The target is a response regulator from Chloroflexota.

Target sequence: MAKILLVEDDALIRDLIAYRLQNHHFDVVAASDGKEGVLLAKSENPDLILMDMRMPIMDGWEATEQIKTWPPTATIPIIALTAQSAAIVGQREMSVSYDGYAQKPVEFKRLLTQIESLIQQRIVA

Starting binder: MATIEEIARLLAEAAKVPLNREFFERWAKRVMKRAKKAEKAGDPEDLEKLKSLINLYRRQQKDIAAD

A model of the two together, with the target as the first chain:
């Protein structure tokens, strides 16, 4: 089954999102900060990453830049999870960009549709 | 404003139809523990966050049941 890397520092939010994804037949690997997220992206080779933007140690912008600039992981689609609008998230200057955005609180039907679409686009490309 | 009493009530309502009882019981226990900590610390924003999470769980239950 498709493997999702979930990077989220709040354990209650992380467990709830993981529960819904697993109920939708995804294999879920979880990280509690951006540094762990980068390491697991490299070691687990997920089909998609859900990246919380605000985390301790390494935030979501830093983690995304590292993943997207490392060739073995650069093609993994990343959806930003944010309490802010997509416009605000995109204001930070980066050499890379996210493949999708999901505003918190998460609307799972929309999120699942976006996840499936991005995974499918990667397979066809 | 979210209160610890409201959080307890929302969790009791969510307990009536759990799709995965083991997951819900563990998760809800941690929600209540964090709610008590937030009340003691005078953190109404964290209480609102917890209310949001319980409502997200409830929507998730409704969505799965409709599928």

All structures here are computed, and every change in binding is a prediction rather than a measurement.

The first candidate puts proline in place of the binder's Glu5, which has no lasting target contact, and phenylalanine in place of Tyr57, which lies against the target's Leu16. It scores far below the starting design. Phe57 still meets Leu16, though contacts with the target's Phe108 and Asn23 disappear elsewhere. Proline may disturb the binder's first helix.

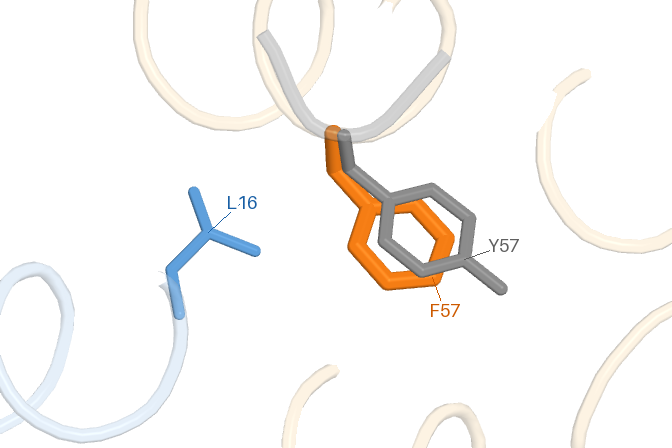
Phenylalanine in place of Tyr57 beside Leu16, with the old side chain gray, the new one orange and the target's residues blue. Only one of the repeated predictions is pictured each time, with dashes for its possible hydrogen bonds; the text counts only contacts that most of the models share.

Next come tyrosine in place of Trp27 and isoleucine in place of Arg30, both in the second helix. Trp27 touches the target's Leu16 and hydrogen-bonds to its Leu12 backbone; Arg30 touches Leu12 and pairs with Asp15. The predicted loss is large, and the binder cannot be placed reliably. Losing the positive charge opposite Asp15 may contribute.

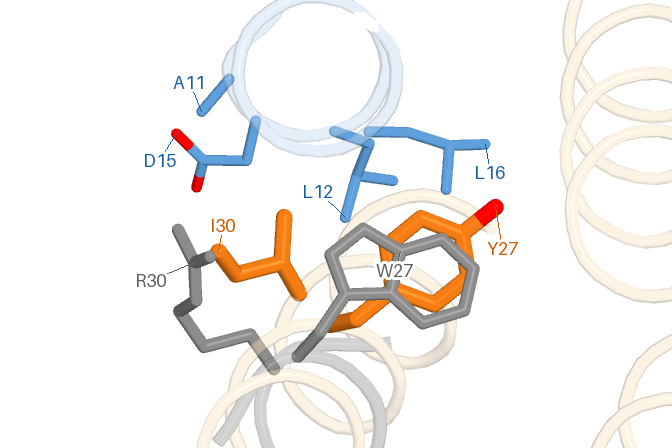
Tyrosine in place of Trp27 and isoleucine in place of Arg30, near the target's Leu12, Asp15 and Leu16.

Serine in place of Thr3, away from the interface, accompanies arginine in place of Phe23 and threonine in place of Val31. Phe23 covers the target's Asp15, Leu16 and Tyr19, and Val31 meets Leu12. The candidate ranks far lower, with no dependable binding position. A charged arginine probably suits this largely nonpolar patch poorly.

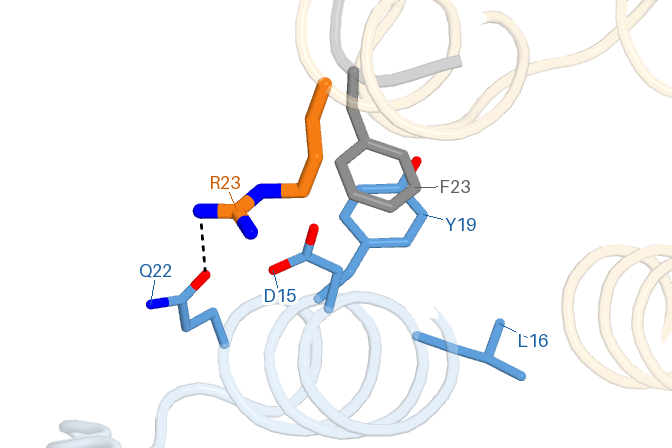
Arginine in place of Phe23, with the target's Asp15, Leu16 and Tyr19.

Another candidate has alanine in place of Pro18, a loop residue without steady target contact, and glutamate in place of Asp63, which pairs with the target's Lys109. It is predicted to bind better and becomes the running best. Despite nearing the target's acidic Glu107, the longer Glu63 forms a salt bridge with Arg20, as does the binder's Asp67. These pairings may explain the gain, though Ala18 could contribute.

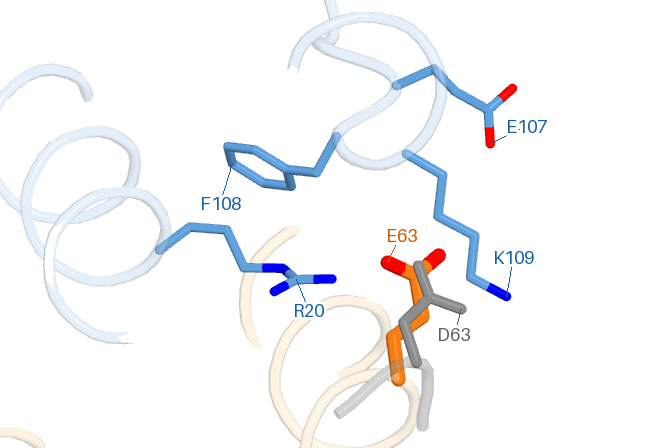
Glutamate in place of Asp63, with the target's Arg20, Glu107 and Lys109.

In a binder loop, aspartate goes in place of Leu19, which grazes the target's Tyr19, and alanine in place of Asn20, which rests on it. The pair is predicted to weaken binding. Asp19 hydrogen-bonds to the tyrosine and Ala20 still touches it, but the binder's Trp27 and Leu56 lose contact with target leucines. New polar contacts apparently do not repay that lost packing.

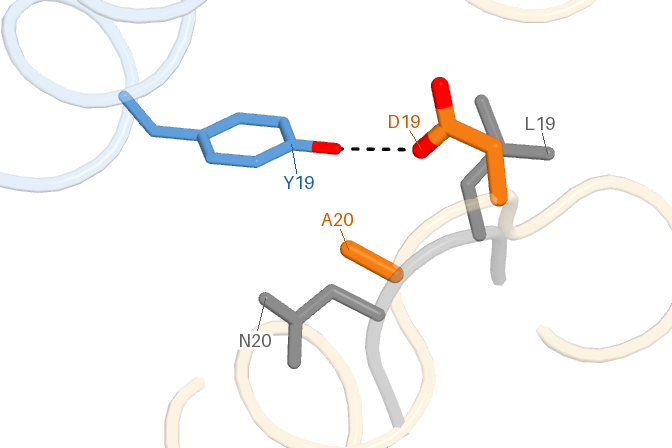
Aspartate in place of Leu19 and alanine in place of Asn20, beside the target's Tyr19.

The next edits are isoleucine in place of Leu53, methionine in place of Ile64 and glutamate in place of Asp67. The old residues meet, respectively, the target's Leu12 and Ile13; its Tyr19, Arg20 and Asn23; and its Arg20. This candidate ranks higher, and all three edits join the running best. Each keeps its partners, and Glu67 adds a hydrogen bond to the target's His24. Its longer reach is a plausible but untested cause.

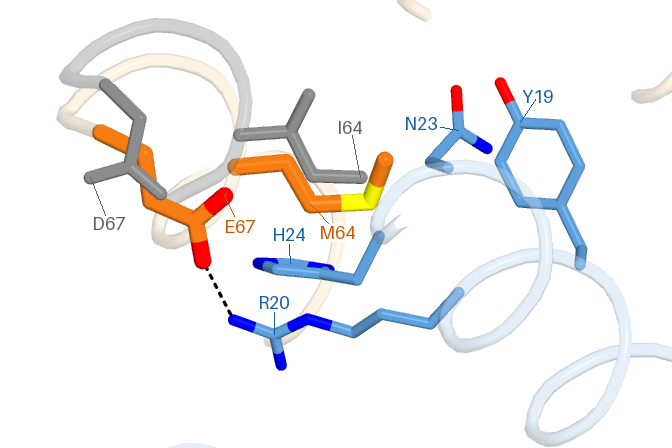
Methionine in place of Ile64 and glutamate in place of Asp67, by the target's Tyr19, Arg20, Asn23 and His24.

Lysine in place of Arg30 is combined with threonine in place of Val31 and phenylalanine in place of Tyr57, altering contacts with the target's Leu12, Asp15 and Leu16. It scores level with the running best, which stays. Lys30 leaves Leu12 but keeps the Asp15 salt bridge, and the others keep their partners. Preserving charge and shape seems sufficient, which casts more suspicion on the earlier proline.

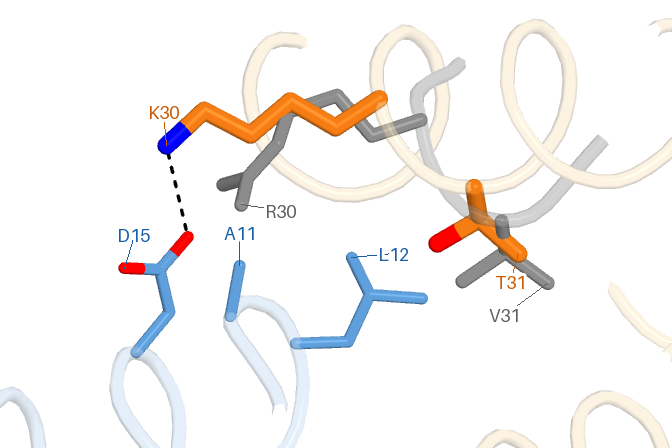
Lysine in place of Arg30 and threonine in place of Val31, near the target's Leu12 and Asp15.

Lysine in place of Arg30, the partner of the target's Asp15, returns with phenylalanine in place of Leu56, which touches Leu16. Predicted binding is essentially unchanged. The salt bridge survives, and Phe56 also reaches the target's Ile17, Pro105 and Val106. There seems to be room for a ring, but no net reward.

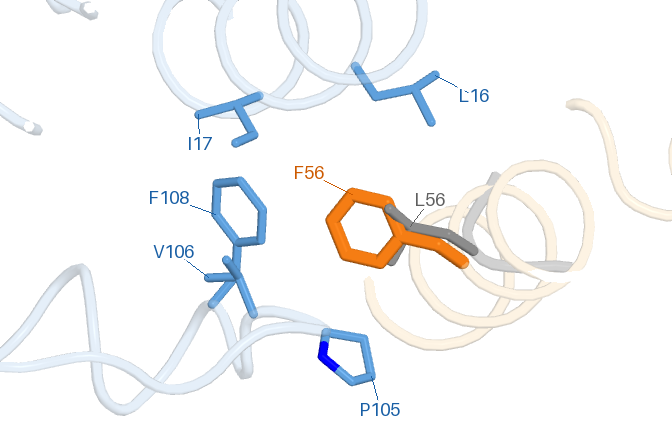
Phenylalanine in place of Leu56, among the target's Leu16, Ile17, Pro105 and Val106.

Phenylalanine then goes in place of Trp27, Leu56 and Tyr57. All touch the target's Leu16, and Trp27 also touches and hydrogen-bonds to Leu12. The ranking hardly moves. Leu16 remains covered and Phe27 still meets Leu12, without the hydrogen bond. Nonpolar coverage probably matters more than that bond.

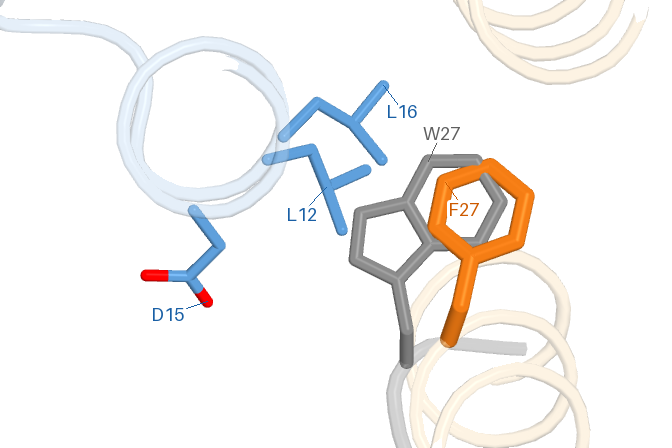
Phenylalanine in place of Trp27, by the target's Leu12, Asp15 and Leu16.

Tyrosine in place of Arg59, which brushes the target's Pro105 and Val106, comes with arginine in place of Glu67, the partner of its Arg20 and His24. A large predicted loss follows. Tyr59 only skims the target's Glu107, and Arg67 finds no stable partner. Reversing the charge opposite Arg20 is the likelier cause.

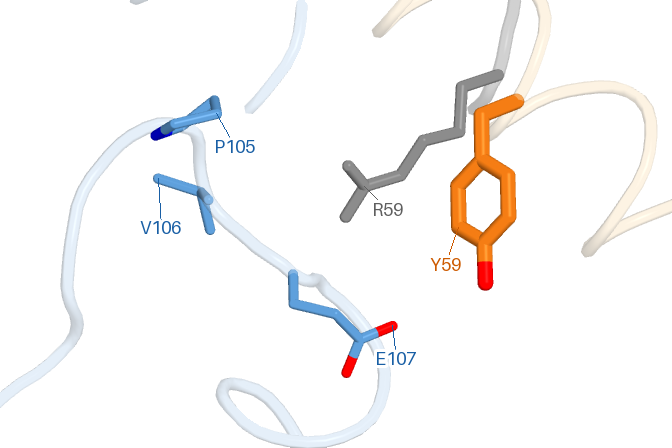
Tyrosine in place of Arg59, near the target's Pro105, Val106 and Glu107.

In the third helix, tyrosine goes in place of Gln60, which lies along the target's Arg20, and phenylalanine in place of Glu63, which pairs with it. The candidate is predicted to bind much worse. Both rings touch Arg20, and Tyr60 also meets the target's Leu16 and hydrogen-bonds to its Val106 backbone. These contacts seem a poor exchange for the salt bridge.

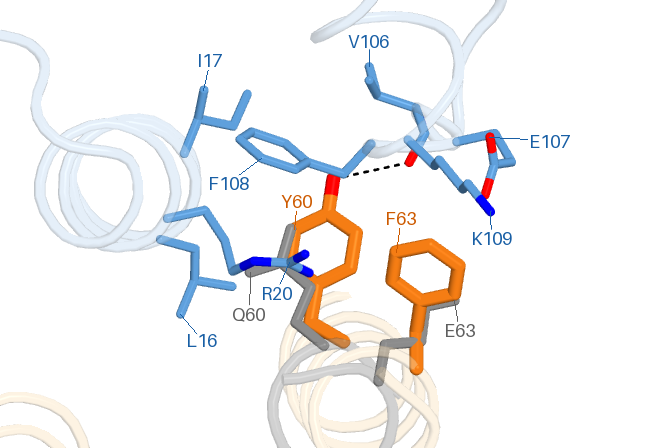
Tyrosine in place of Gln60 and phenylalanine in place of Glu63, with the target's Leu16, Arg20, Val106 and Lys109.

Proline in place of Phe23, methionine in place of Leu50 and arginine in place of Glu67 are tried together. The old residues respectively cover the target's Leu16 and Tyr19, graze Leu12, and engage Arg20 and His24. The result scores far below the running best. Met50 stays marginal, Pro23 loses Leu16, and Arg67 sits near the target's like-charged Lys109. Lost packing, helix strain and repulsion could all contribute.

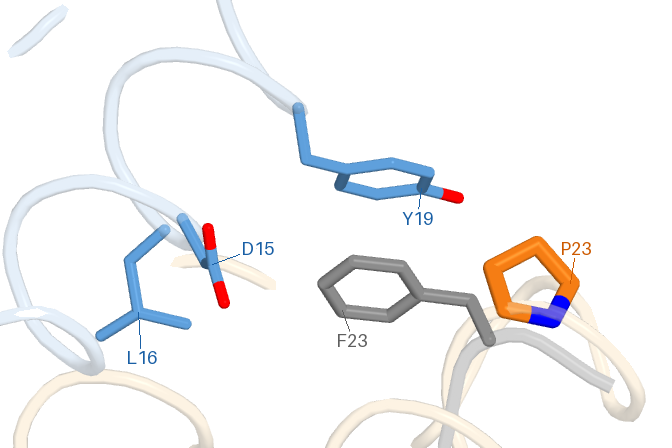
Proline in place of Phe23, beside the target's Asp15, Leu16 and Tyr19.

Methionine in place of Phe23 joins leucine in place of Lys49 and arginine in place of Leu56. Lys49 pairs with the target's Asp10, while the other two touch Leu16. The candidate ranks much lower, and its placement is uncertain. Removing a ring and a salt bridge while introducing charge beside Leu16 may be too much at once.

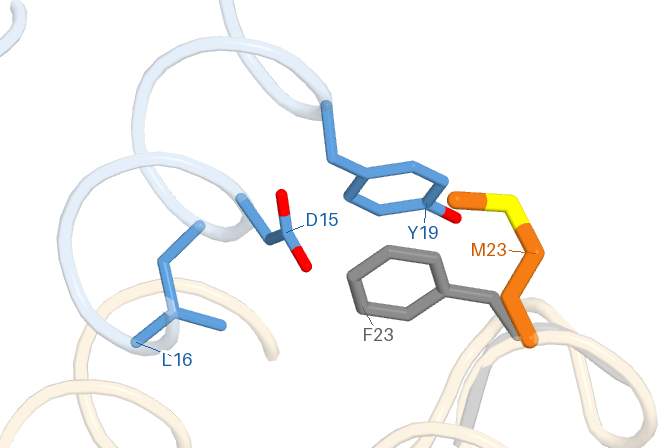
Methionine in place of Phe23, overlaid on the earlier design's pose, with the target's Asp15, Leu16 and Tyr19.

Glutamine goes in place of Arg34, which pairs with the target's Asp10 and touches Leu12, and glutamate in place of Gln60, which meets Arg20. This is predicted to weaken binding greatly. Gln34 keeps Leu12 but loses the salt bridge, and Glu60 scarcely reaches Arg20. An ion pair is thus given up with none gained, a likely reason for the drop.

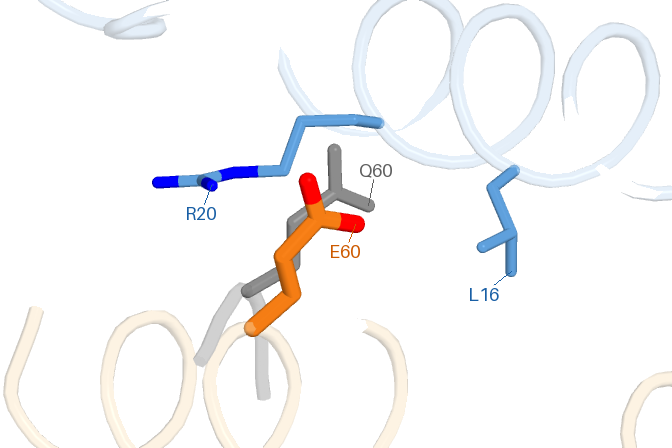
Glutamate in place of Gln60, near the target's Leu16 and Arg20.

Phenylalanine in place of Trp27, which meets the target's Leu12 and Leu16, is paired with threonine in place of Val31, which meets Leu12. The candidate scores about even with the running best. Phe27 retains both leucines, while Thr31 and the binder's nearby arginines ease away from Leu12. The ring may supply enough coverage.

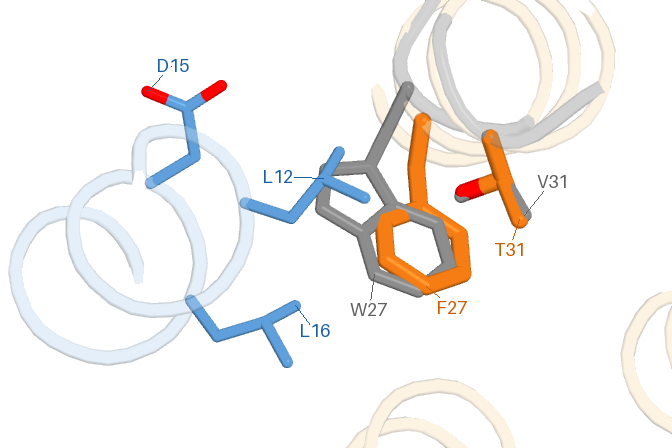
Phenylalanine in place of Trp27 and threonine in place of Val31, by the target's Leu12, Asp15 and Leu16.

Leucine in place of Val31 and phenylalanine in place of Leu50, both bordering the target's Leu12, accompany glutamate in place of Lys49, the partner of its Asp10. The outcome is a predicted loss. Leu31 and Phe50 both lie against Leu12, but Glu49 now faces a like charge, which probably outweighs the added packing.

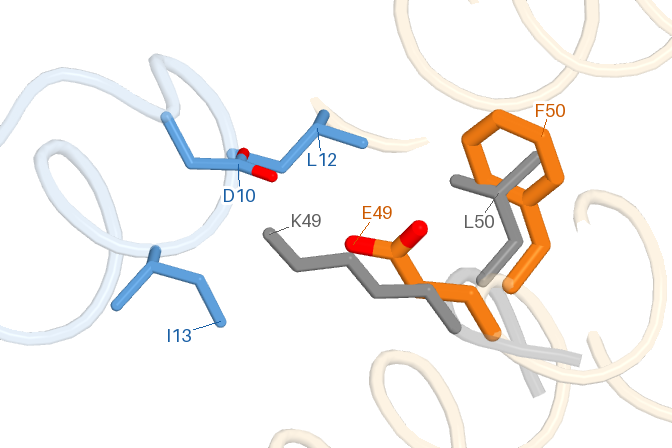
Glutamate in place of Lys49 and phenylalanine in place of Leu50, with the target's Asp10, Leu12 and Ile13.

The best design overall carries Ala18, Ile53, Glu63, Met64 and Glu67. It ranks above the start, and its interface is predicted with confidence.

Final binder: MATIEEIARLLAEAAKVALNREFFERWAKRVMKRAKKAEKAGDPEDLEKLKSIINLYRRQQKEMAAE

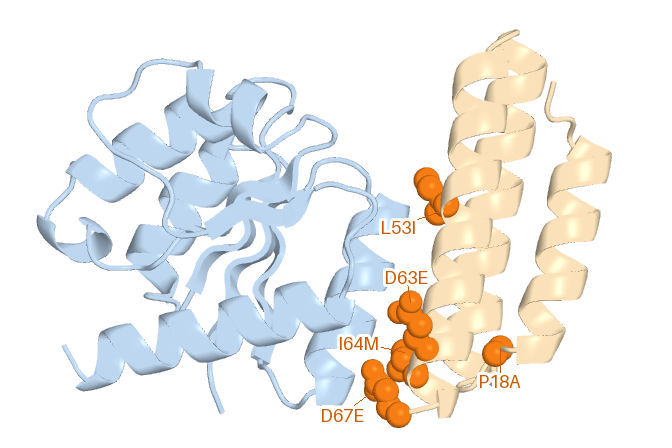
The final complex, with the target pale blue, the binder pale orange and side chains that differ from the start as orange spheres.

The predictions favor nonpolar cover for the target's Leu12, Ile13, Leu16 and Tyr19, supplied by rings at binder positions 23, 27 and 57 and hydrophobic side chains at 53, 56 and 64. Phenylalanine is tolerated at 27, 56 and 57, and threonine at 31. Around that patch, they favor complementary charges: positive residues at 34 and 49 for the target's Asp10, arginine or lysine at 30 for Asp15, and glutamates at 63 and 67 for Arg20, with the latter also reaching His24. Because edits came in groups, individual contributions remain inferences. The patterns to avoid are removing or reversing those charges, placing charge against Leu16, replacing the binder's Phe23 or Gln60 as tried here, and putting proline within helices.